# Reshaping a minibinder against the flagellar protein FliS

The target was the flagellar biosynthesis protein FliS from Aequoribacter fuscus. Its binding site was a mostly helical surface, with hydrophobic side chains bordered by glutamates and small polar residues.

Target sequence: MLFKEVTSFLNTWDYHRSNRDIAGKVECVNKAIQILLGLKECLDTDAGGSLAETLSELYDYCIRIIIRANAQNDEQRMREVLFIISELNLAWETIPPSYHNFRSVKS

Starting minibinder, 73 residues: MSEENFIGALILGVLLYVLAKEKGYSEETRKMLAEKYRKLLKDNNITPEEAVKELSNMSDEEFEEFLKNLANQ

Computed backbone of the complex, before any changes:
């Protein structure tokens, strides 16, 4: 799952930050951003509705925060963006297998 | 509620979480507000398209009041 790869890179970012490995830190950020940009690009290709636009904006927000947190060595801000990414991943994994066809409405 | 509405509600909760930071809410409060917002959408059968339109049409004052009302639920 691509979201899990982003999370893995950002956890590795924290390791490199702690060890003052600037090159490793930047490499992790670049990999995470490349995945998020790819997800955004796929979403724009499937374009439709305000929901797709909202998700695209959330991806943009995450990318901006990742860049800022890396530049500022801001562990807390990076942890906040990891939470956002994990929530998006959880939402995706919460989707029943029937989402590709049909699913029941619970409410 | 369709599967698209279920997915939309989850995503809109994340959007609310992000937006509430600008209004000074703590991380724990924002998580609570996101859960309450998702429940609000579900209980009132609000579609994701309706929800996004409502949020984008709110003034800053309207959004602040919305969050306060949501916190009181």
């Amino acid at each position: 799952m691509l979201f899990k790869e982003v999370t893995s890179f950002l956890n590795t970012w924290d390791y490199h930050r702690s060890n003052r490995d600037i090159a490793g830190k930047v490499e992790c950020v670049n990999k995470a951003i490349q995945i998020l940009l790819g997800l955004k690009e796929c979403l724009d290709t499937d374009a439709g509705g305000s929901l797709a636009e909202t998700l695209s904006e959330l991806y943009d927000y995450c990318i901006r925060i990742i860049i800022r947190a890396n530049a500022q060595n801001d562990e807390q801000r990076m942890r906040e963006v990891l939470f956002i990414i994990s929530e998006l991943n959880l939402a995706w994994e919460t989707i029943p297998p029937s989402y590709h066809n049909f699913r029941s409405v619970k409410s | 509620m369709s599967e698209e509405n279920f997915i939309g509600a989850l995503i809109l909760g994340v959007l609310l979480y992000v937006l509430a930071k600008e209004k000074g809410y703590s991380e724990e409060t924002r998580k609570m507000l996101a859960e309450k917002y998702r429940k609000l959408l579900k209980d009132n059968n609000i579609t994701p398209e309706e929800a996004v339109k409502e949020l984008s049409n709110m003034s800053d004052e309207e959004f602040e009041e919305f969050l306060k009302n949501l916190a009181n639920q």

The binder's first helix lay along the site, touching target residues that included Leu51, Leu55, Leu58, Ile84 and Ala91. Its second helix reached target Phe83, and its third reached target Ser50. All structures and outcomes here were computed, so experiments might show something different.

## Design 1: p.Ile11Met, p.Val18Tyr and p.Pro48Ile

In the binder's first helix, Ile11 rested against target Leu51 and Leu55, and Val18 against target Tyr61. Pro48, in the third helix, grazed target Ser50 and Leu51. Replacing all three was predicted to impair binding relative to the start. No reliable pose emerged. The larger side chains may have crowded the interface, but their effects could not be separated.

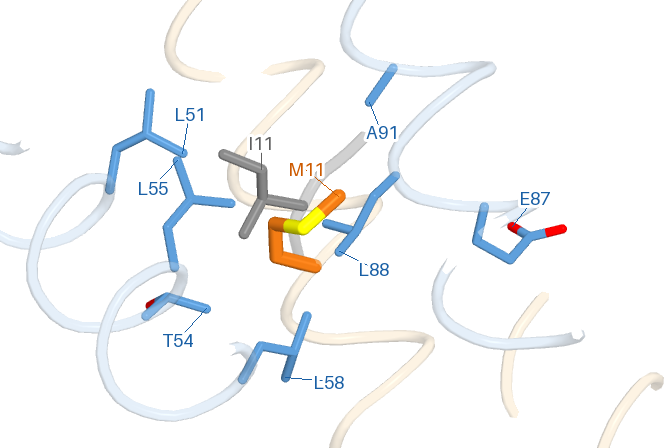
The p.Ile11Met substitution, old side chain gray and new orange, with target residues including Leu51, Leu55 and Leu58 in blue. The close-ups each come from a single predicted structure, whose polar contacts are dashed; some don't hold up in repeat predictions, and the text doesn't count them.

## Design 2: p.Arg30His, p.Arg38Asn and p.Val52His

The binder's second-helix Arg30 and Arg38 lightly touched target Glu80 and Glu87, respectively, while third-helix Val52 sat against target Ser50. This design underperformed the running best in silico, and its placement was uncertain. Losing two positive charges near glutamates was a plausible cause, although the change at position 52 could also have contributed.

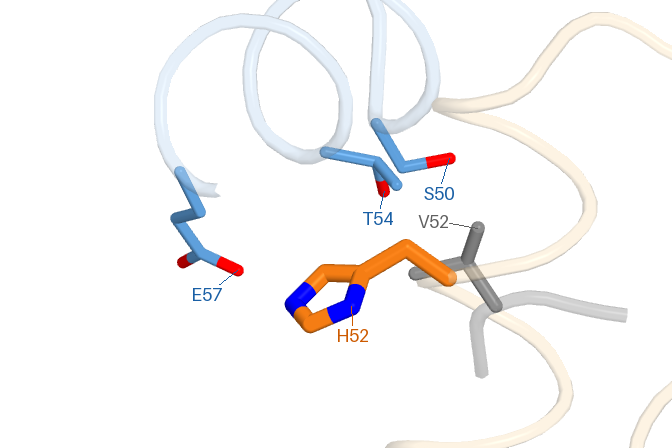
The p.Val52His variant laid onto the earlier pose, near target Ser50, Thr54 and Glu57.

## Design 3: p.Glu4Val, p.Lys21Arg and p.Glu49Leu

Binder Lys21, in the first helix, formed a salt bridge with target Glu80 close to the like-charged target Arg77. Binder Glu4 had no stable contact, and Glu49 brushed target Gly49 and Ser50. The combination was predicted to be harmful. Without a dependable pose, contacts could not explain why.

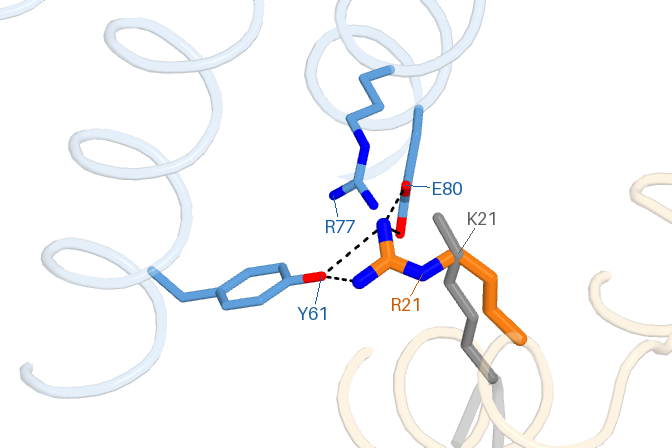
The p.Lys21Arg substitution beside target Tyr61, Arg77 and Glu80.

## Design 4: p.Lys42Glu

This substitution reversed the charge of Lys42, a second-helix binder residue with no lasting target contact. It was predicted to be harmless but brought no gain, so the start remained the running best. Glutamate found no partner either, suggesting that charge mattered little here.

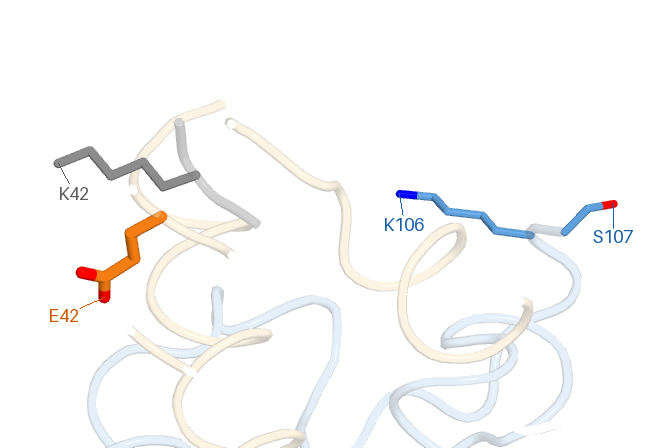
The p.Lys42Glu substitution with target Lys106 and Ser107.

## Design 5: p.Glu4Phe, p.Phe6Glu and p.Asn45Gly

Binder Phe6, early in the first helix, lay against target Thr94, whereas Glu4 and the loop residue Asn45 made no persistent contact. Predicted binding was essentially unchanged, and the substitutions were not kept. The new Phe4 reached target Leu51, while Glu6 lost touch with the target. One hydrophobic contact may have offset the loss of another.

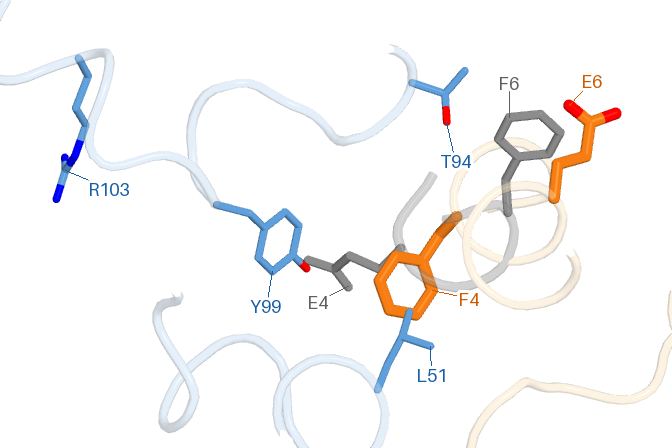
The p.Glu4Phe and p.Phe6Glu substitutions with target Leu51, Thr94, Tyr99 and Arg103.

## Design 6: p.Arg30Met

Binder Arg30, which only skimmed target Glu80, was replaced on its own by an uncharged side chain. Methionine was predicted to impair binding and yielded no trustworthy pose. Because opposite charges attract without close packing, the arginine may have contributed more than its light contact suggested.

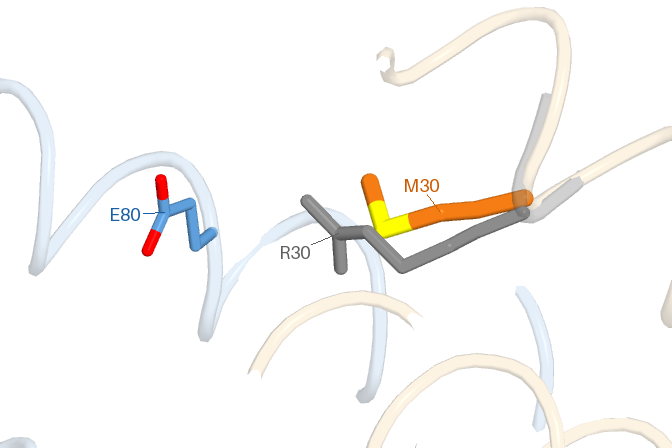
The p.Arg30Met substitution near target Glu80.

## Design 7: p.Met32Glu, p.Ala34Met and p.Asn57Lys

Met32 and Ala34 in the binder's second helix, like Asn57 in its third, had no consistent target contact. The design outperformed the start in silico by a wide margin and became the running best, carrying all three substitutions forward.

Only Met34 engaged the target, settling against Phe83 and Glu87. Its long, flexible side chain probably spanned a gap that alanine could not, though no design isolated that substitution from the other two.

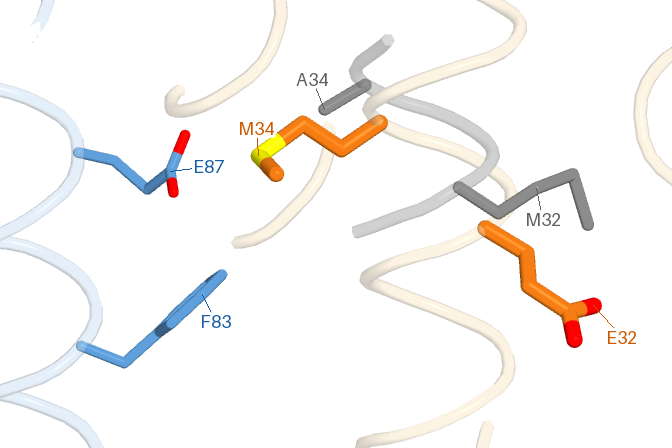
The p.Ala34Met and p.Met32Glu substitutions with target Phe83 and Glu87.

## Design 8: p.Leu10Trp

Leu10, in the binder's first helix, leaned on target Ala91. Tryptophan performed about as well as the running best in silico and was not adopted. It contacted target Glu87, Leu90 and Ala91 and formed a hydrogen bond to the Glu87 backbone. The position evidently had room for a large ring, but extra contacts alone did not improve the prediction.

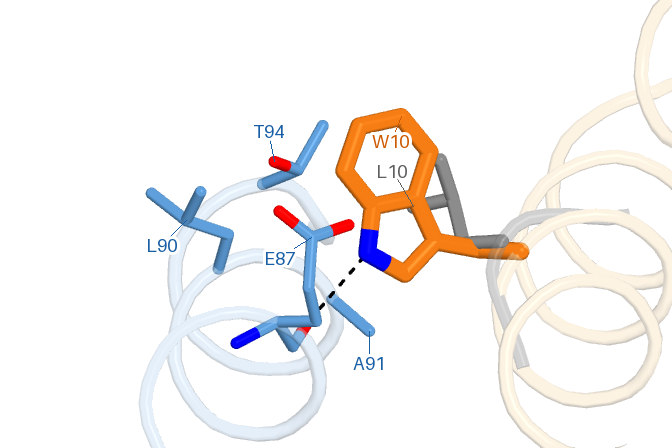
The p.Leu10Trp substitution beside target Glu87, Leu90, Ala91 and Thr94.

## Design 9: p.Ile11Met

In the running best, binder Ile11 nestled among target Leu51, Thr54 and Leu55. Methionine alone was predicted to be very harmful, and the binder could not be placed reliably. Both residues are hydrophobic and similar in size, so the likely difference was shape: a compact, branched side chain had given way to a flexible, unbranched one.

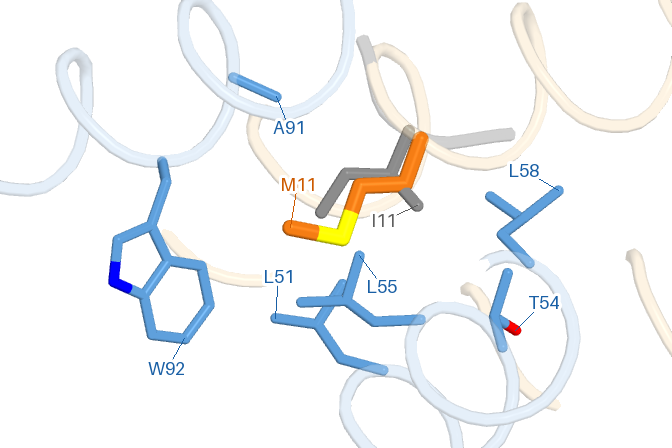
The p.Ile11Met substitution among target Leu51, Thr54, Leu55 and Leu58.

## Design 10: p.Arg30Lys

Binder Arg30 formed a salt bridge with target Glu80 in the running best. Exchanging it for lysine was predicted to impair binding severely, leaving no well-defined pose. Positive charge was apparently insufficient. Arginine's longer reach and its broad guanidinium group, which can donate several hydrogen bonds, may have suited this glutamate better.

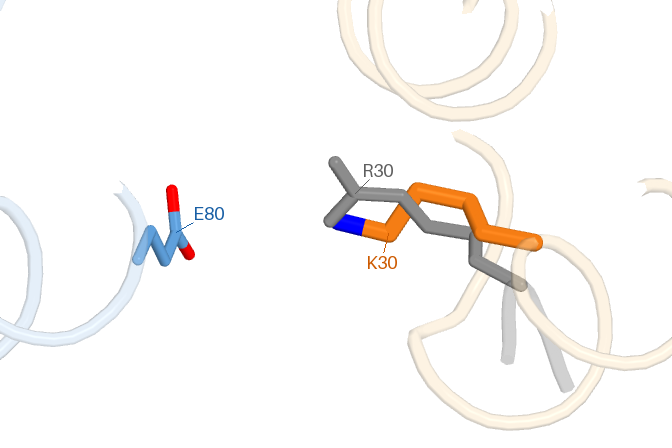
The p.Arg30Lys substitution near target Glu80.

## Design 11: p.Val14Asn

Val14 sat midway along the binder's first helix, surrounded by target Leu58, Ile84, Glu87 and Leu88. The asparagine design underperformed badly in silico and had no credible pose. A polar amide in this largely hydrophobic pocket would probably give up water without finding replacement hydrogen bonds.

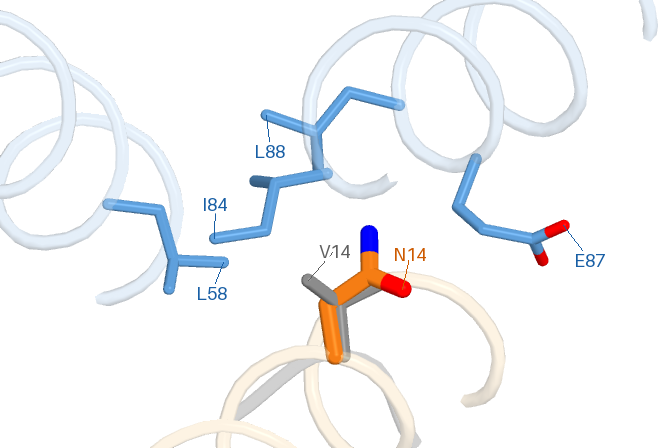
The p.Val14Asn variant laid onto the earlier pose, among target Leu58, Ile84, Glu87 and Leu88.

## Design 12: p.Phe6Ser, p.Ile11Met and p.Arg30Ala

Binder Phe6 touched target Thr94, Ile11 met target Leu51, Thr54 and Leu55, and Arg30 paired with target Glu80. Together, the substitutions were predicted to be highly harmful.

Ser6 and Ala30 held no stable contacts, and Met11 kept the leucines but lost Thr54. Elsewhere, binder Glu27 came near the like-charged Glu80, binder Pro48 met Leu51, and binder Lys21 was no longer close to target Arg77. The lost salt bridge and altered packing at position 11 were likely causes, consistent with the earlier single substitutions.

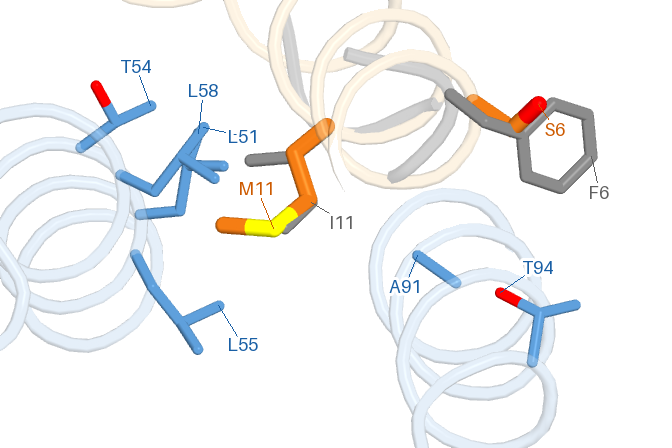
The p.Ile11Met and p.Phe6Ser substitutions with target Leu51, Thr54, Leu55 and Thr94.

## Design 13: p.Val14Ile

Binder Val14, in the pocket formed by target Leu58, Ile84, Glu87 and Leu88, was lengthened by one carbon. The substitution was predicted to improve binding, and this design became the running best.

Ile14 touched the same residues, while binder Glu3 lost a contact with target Pro96. Isoleucine probably filled the pocket more completely while preserving the hydrophobic character that asparagine had lacked.

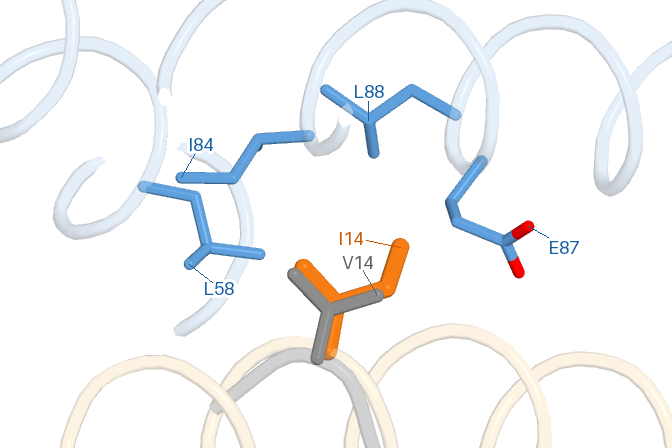
The p.Val14Ile substitution among target Leu58, Ile84, Glu87 and Leu88.

## Design 14: p.Glu3Lys, p.Tyr17Phe and p.Lys53Glu

In the binder's first helix, Glu3 met target Tyr99 through packing and a backbone hydrogen bond, and Tyr17 lay against target Glu80, Phe83 and Ile84. Third-helix Lys53 had no regular partner. The set was predicted to be harmless, without benefit, and was left behind.

Lys3 touched target Pro96 instead, and Phe17 retained the tyrosine's neighbors. The ring at position 17 therefore seemed more important than its hydroxyl.

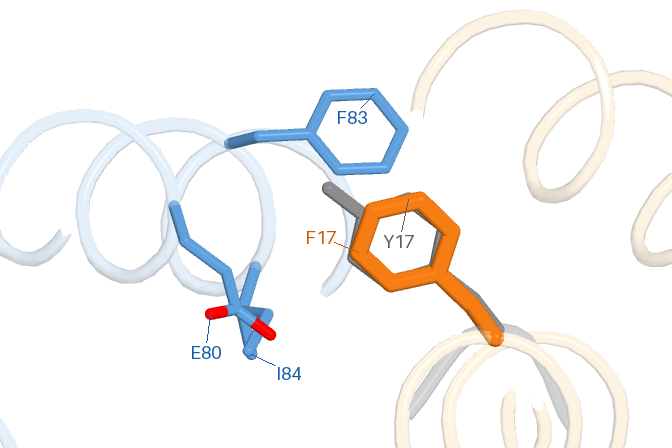
The p.Tyr17Phe substitution beside target Glu80, Phe83 and Ile84.

## Design 15: p.Leu10Val, p.Ile11Val and p.Val18Phe

Along the binder's first helix, Leu10 contacted target Ala91, Ile11 contacted target Leu51, Thr54 and Leu55, and Val18 contacted target Tyr61 and Ile84. In silico, the design greatly underperformed the running best, and its position on the target was unresolved. Shortening two side chains while enlarging another may have spoiled the helix's fit, but no single substitution could be blamed.

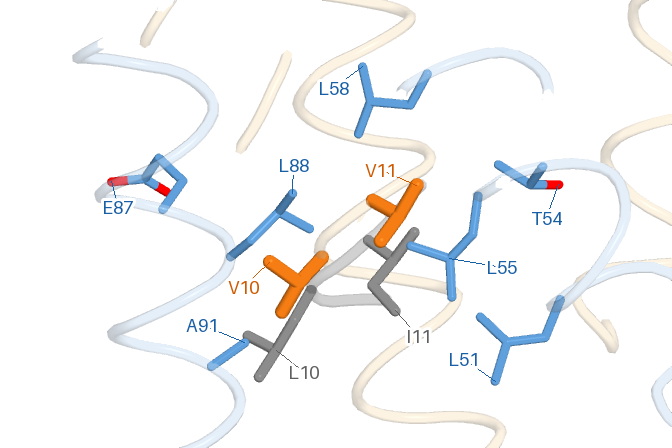
The p.Ile11Val and p.Leu10Val substitutions with target Leu51, Thr54, Leu55 and Ala91.

## Design 16: p.Arg38Lys

Arg38, on the binder's second helix, made a salt bridge with target Glu87. Lysine was predicted to be harmful. The bridge persisted, so the contacts did not explain the loss, although lysine may have formed it with less favorable geometry.

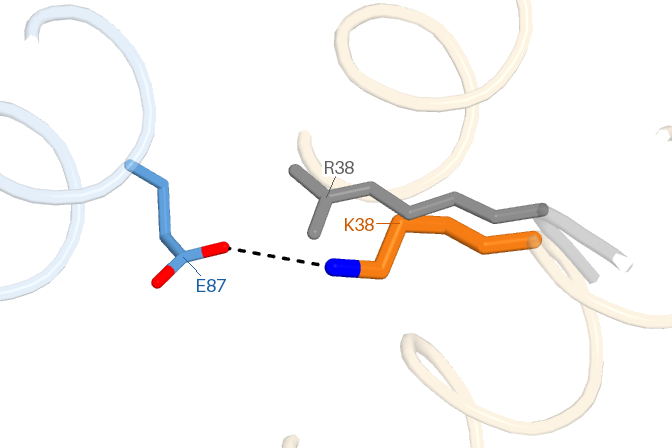
The p.Arg38Lys substitution near target Glu87.

## Design 17: p.Glu3Trp, p.Leu10Asp and p.Met34Tyr

Binder Glu3 engaged target Tyr99, Leu10 rested on target Ala91, and Met34 lay across target Phe83 and Glu87. Replacing them was predicted to impair binding greatly.

Trp3 reached target Leu51 and Trp92, Asp10 stayed on Ala91, and Tyr34 kept methionine's partners while adding a hydrogen bond to Glu87. Binder Glu4 and Ile7 also gained contacts, but Val18 lost target Ile84 and Arg38 lost its salt bridge. Those losses, along with a charge pressed against nonpolar Ala91, may have outweighed the gains.

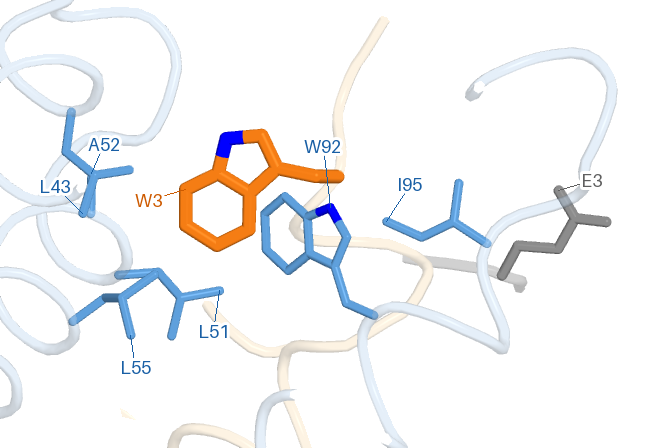
The p.Glu3Trp substitution, with the old binder laid onto the new pose, near target Leu51, Trp92 and Ile95.

## The resulting binder

The overall best was design 13, which combined p.Val14Ile with p.Met32Glu, p.Ala34Met and p.Asn57Lys. It far outperformed the start in silico, and its interface was predicted with confidence.

Final sequence: MSEENFIGALILGILLYVLAKEKGYSEETRKELMEKYRKLLKDNNITPEEAVKELSKMSDEEFEEFLKNLANQ

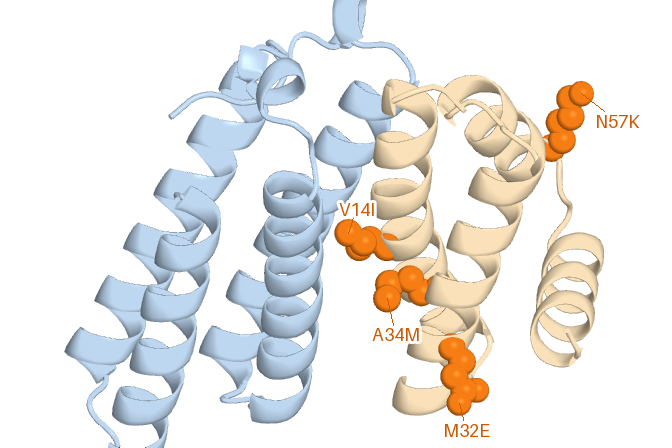
The whole final complex, with the target pale blue, the binder pale orange and side chains that differ from the start as orange spheres.

## What this target wants from a binder

The predictions favored a closely fitted hydrophobic face on the binder's first helix. Isoleucine suited both position 11, against target Leu51, Thr54 and Leu55, and position 14, among target Leu58, Ile84 and Leu88. Supporting them were leucine or tryptophan at binder position 10, an aromatic ring at 17 and valine at 18, although the last two positions were varied only in combinations.

On the second helix, the predictions favored arginines at 30 and 38, facing target Glu80 and Glu87, and probably methionine at 34, reaching target Phe83 and Glu87.

The changes to avoid, by these predictions, were methionine at binder position 11, a polar side chain such as asparagine at 14, and replacement of either arginine, even by lysine. Valine or aspartate at 10, valine at 11 and aromatic rings at 18 were also suspect, though each appeared only alongside other substitutions.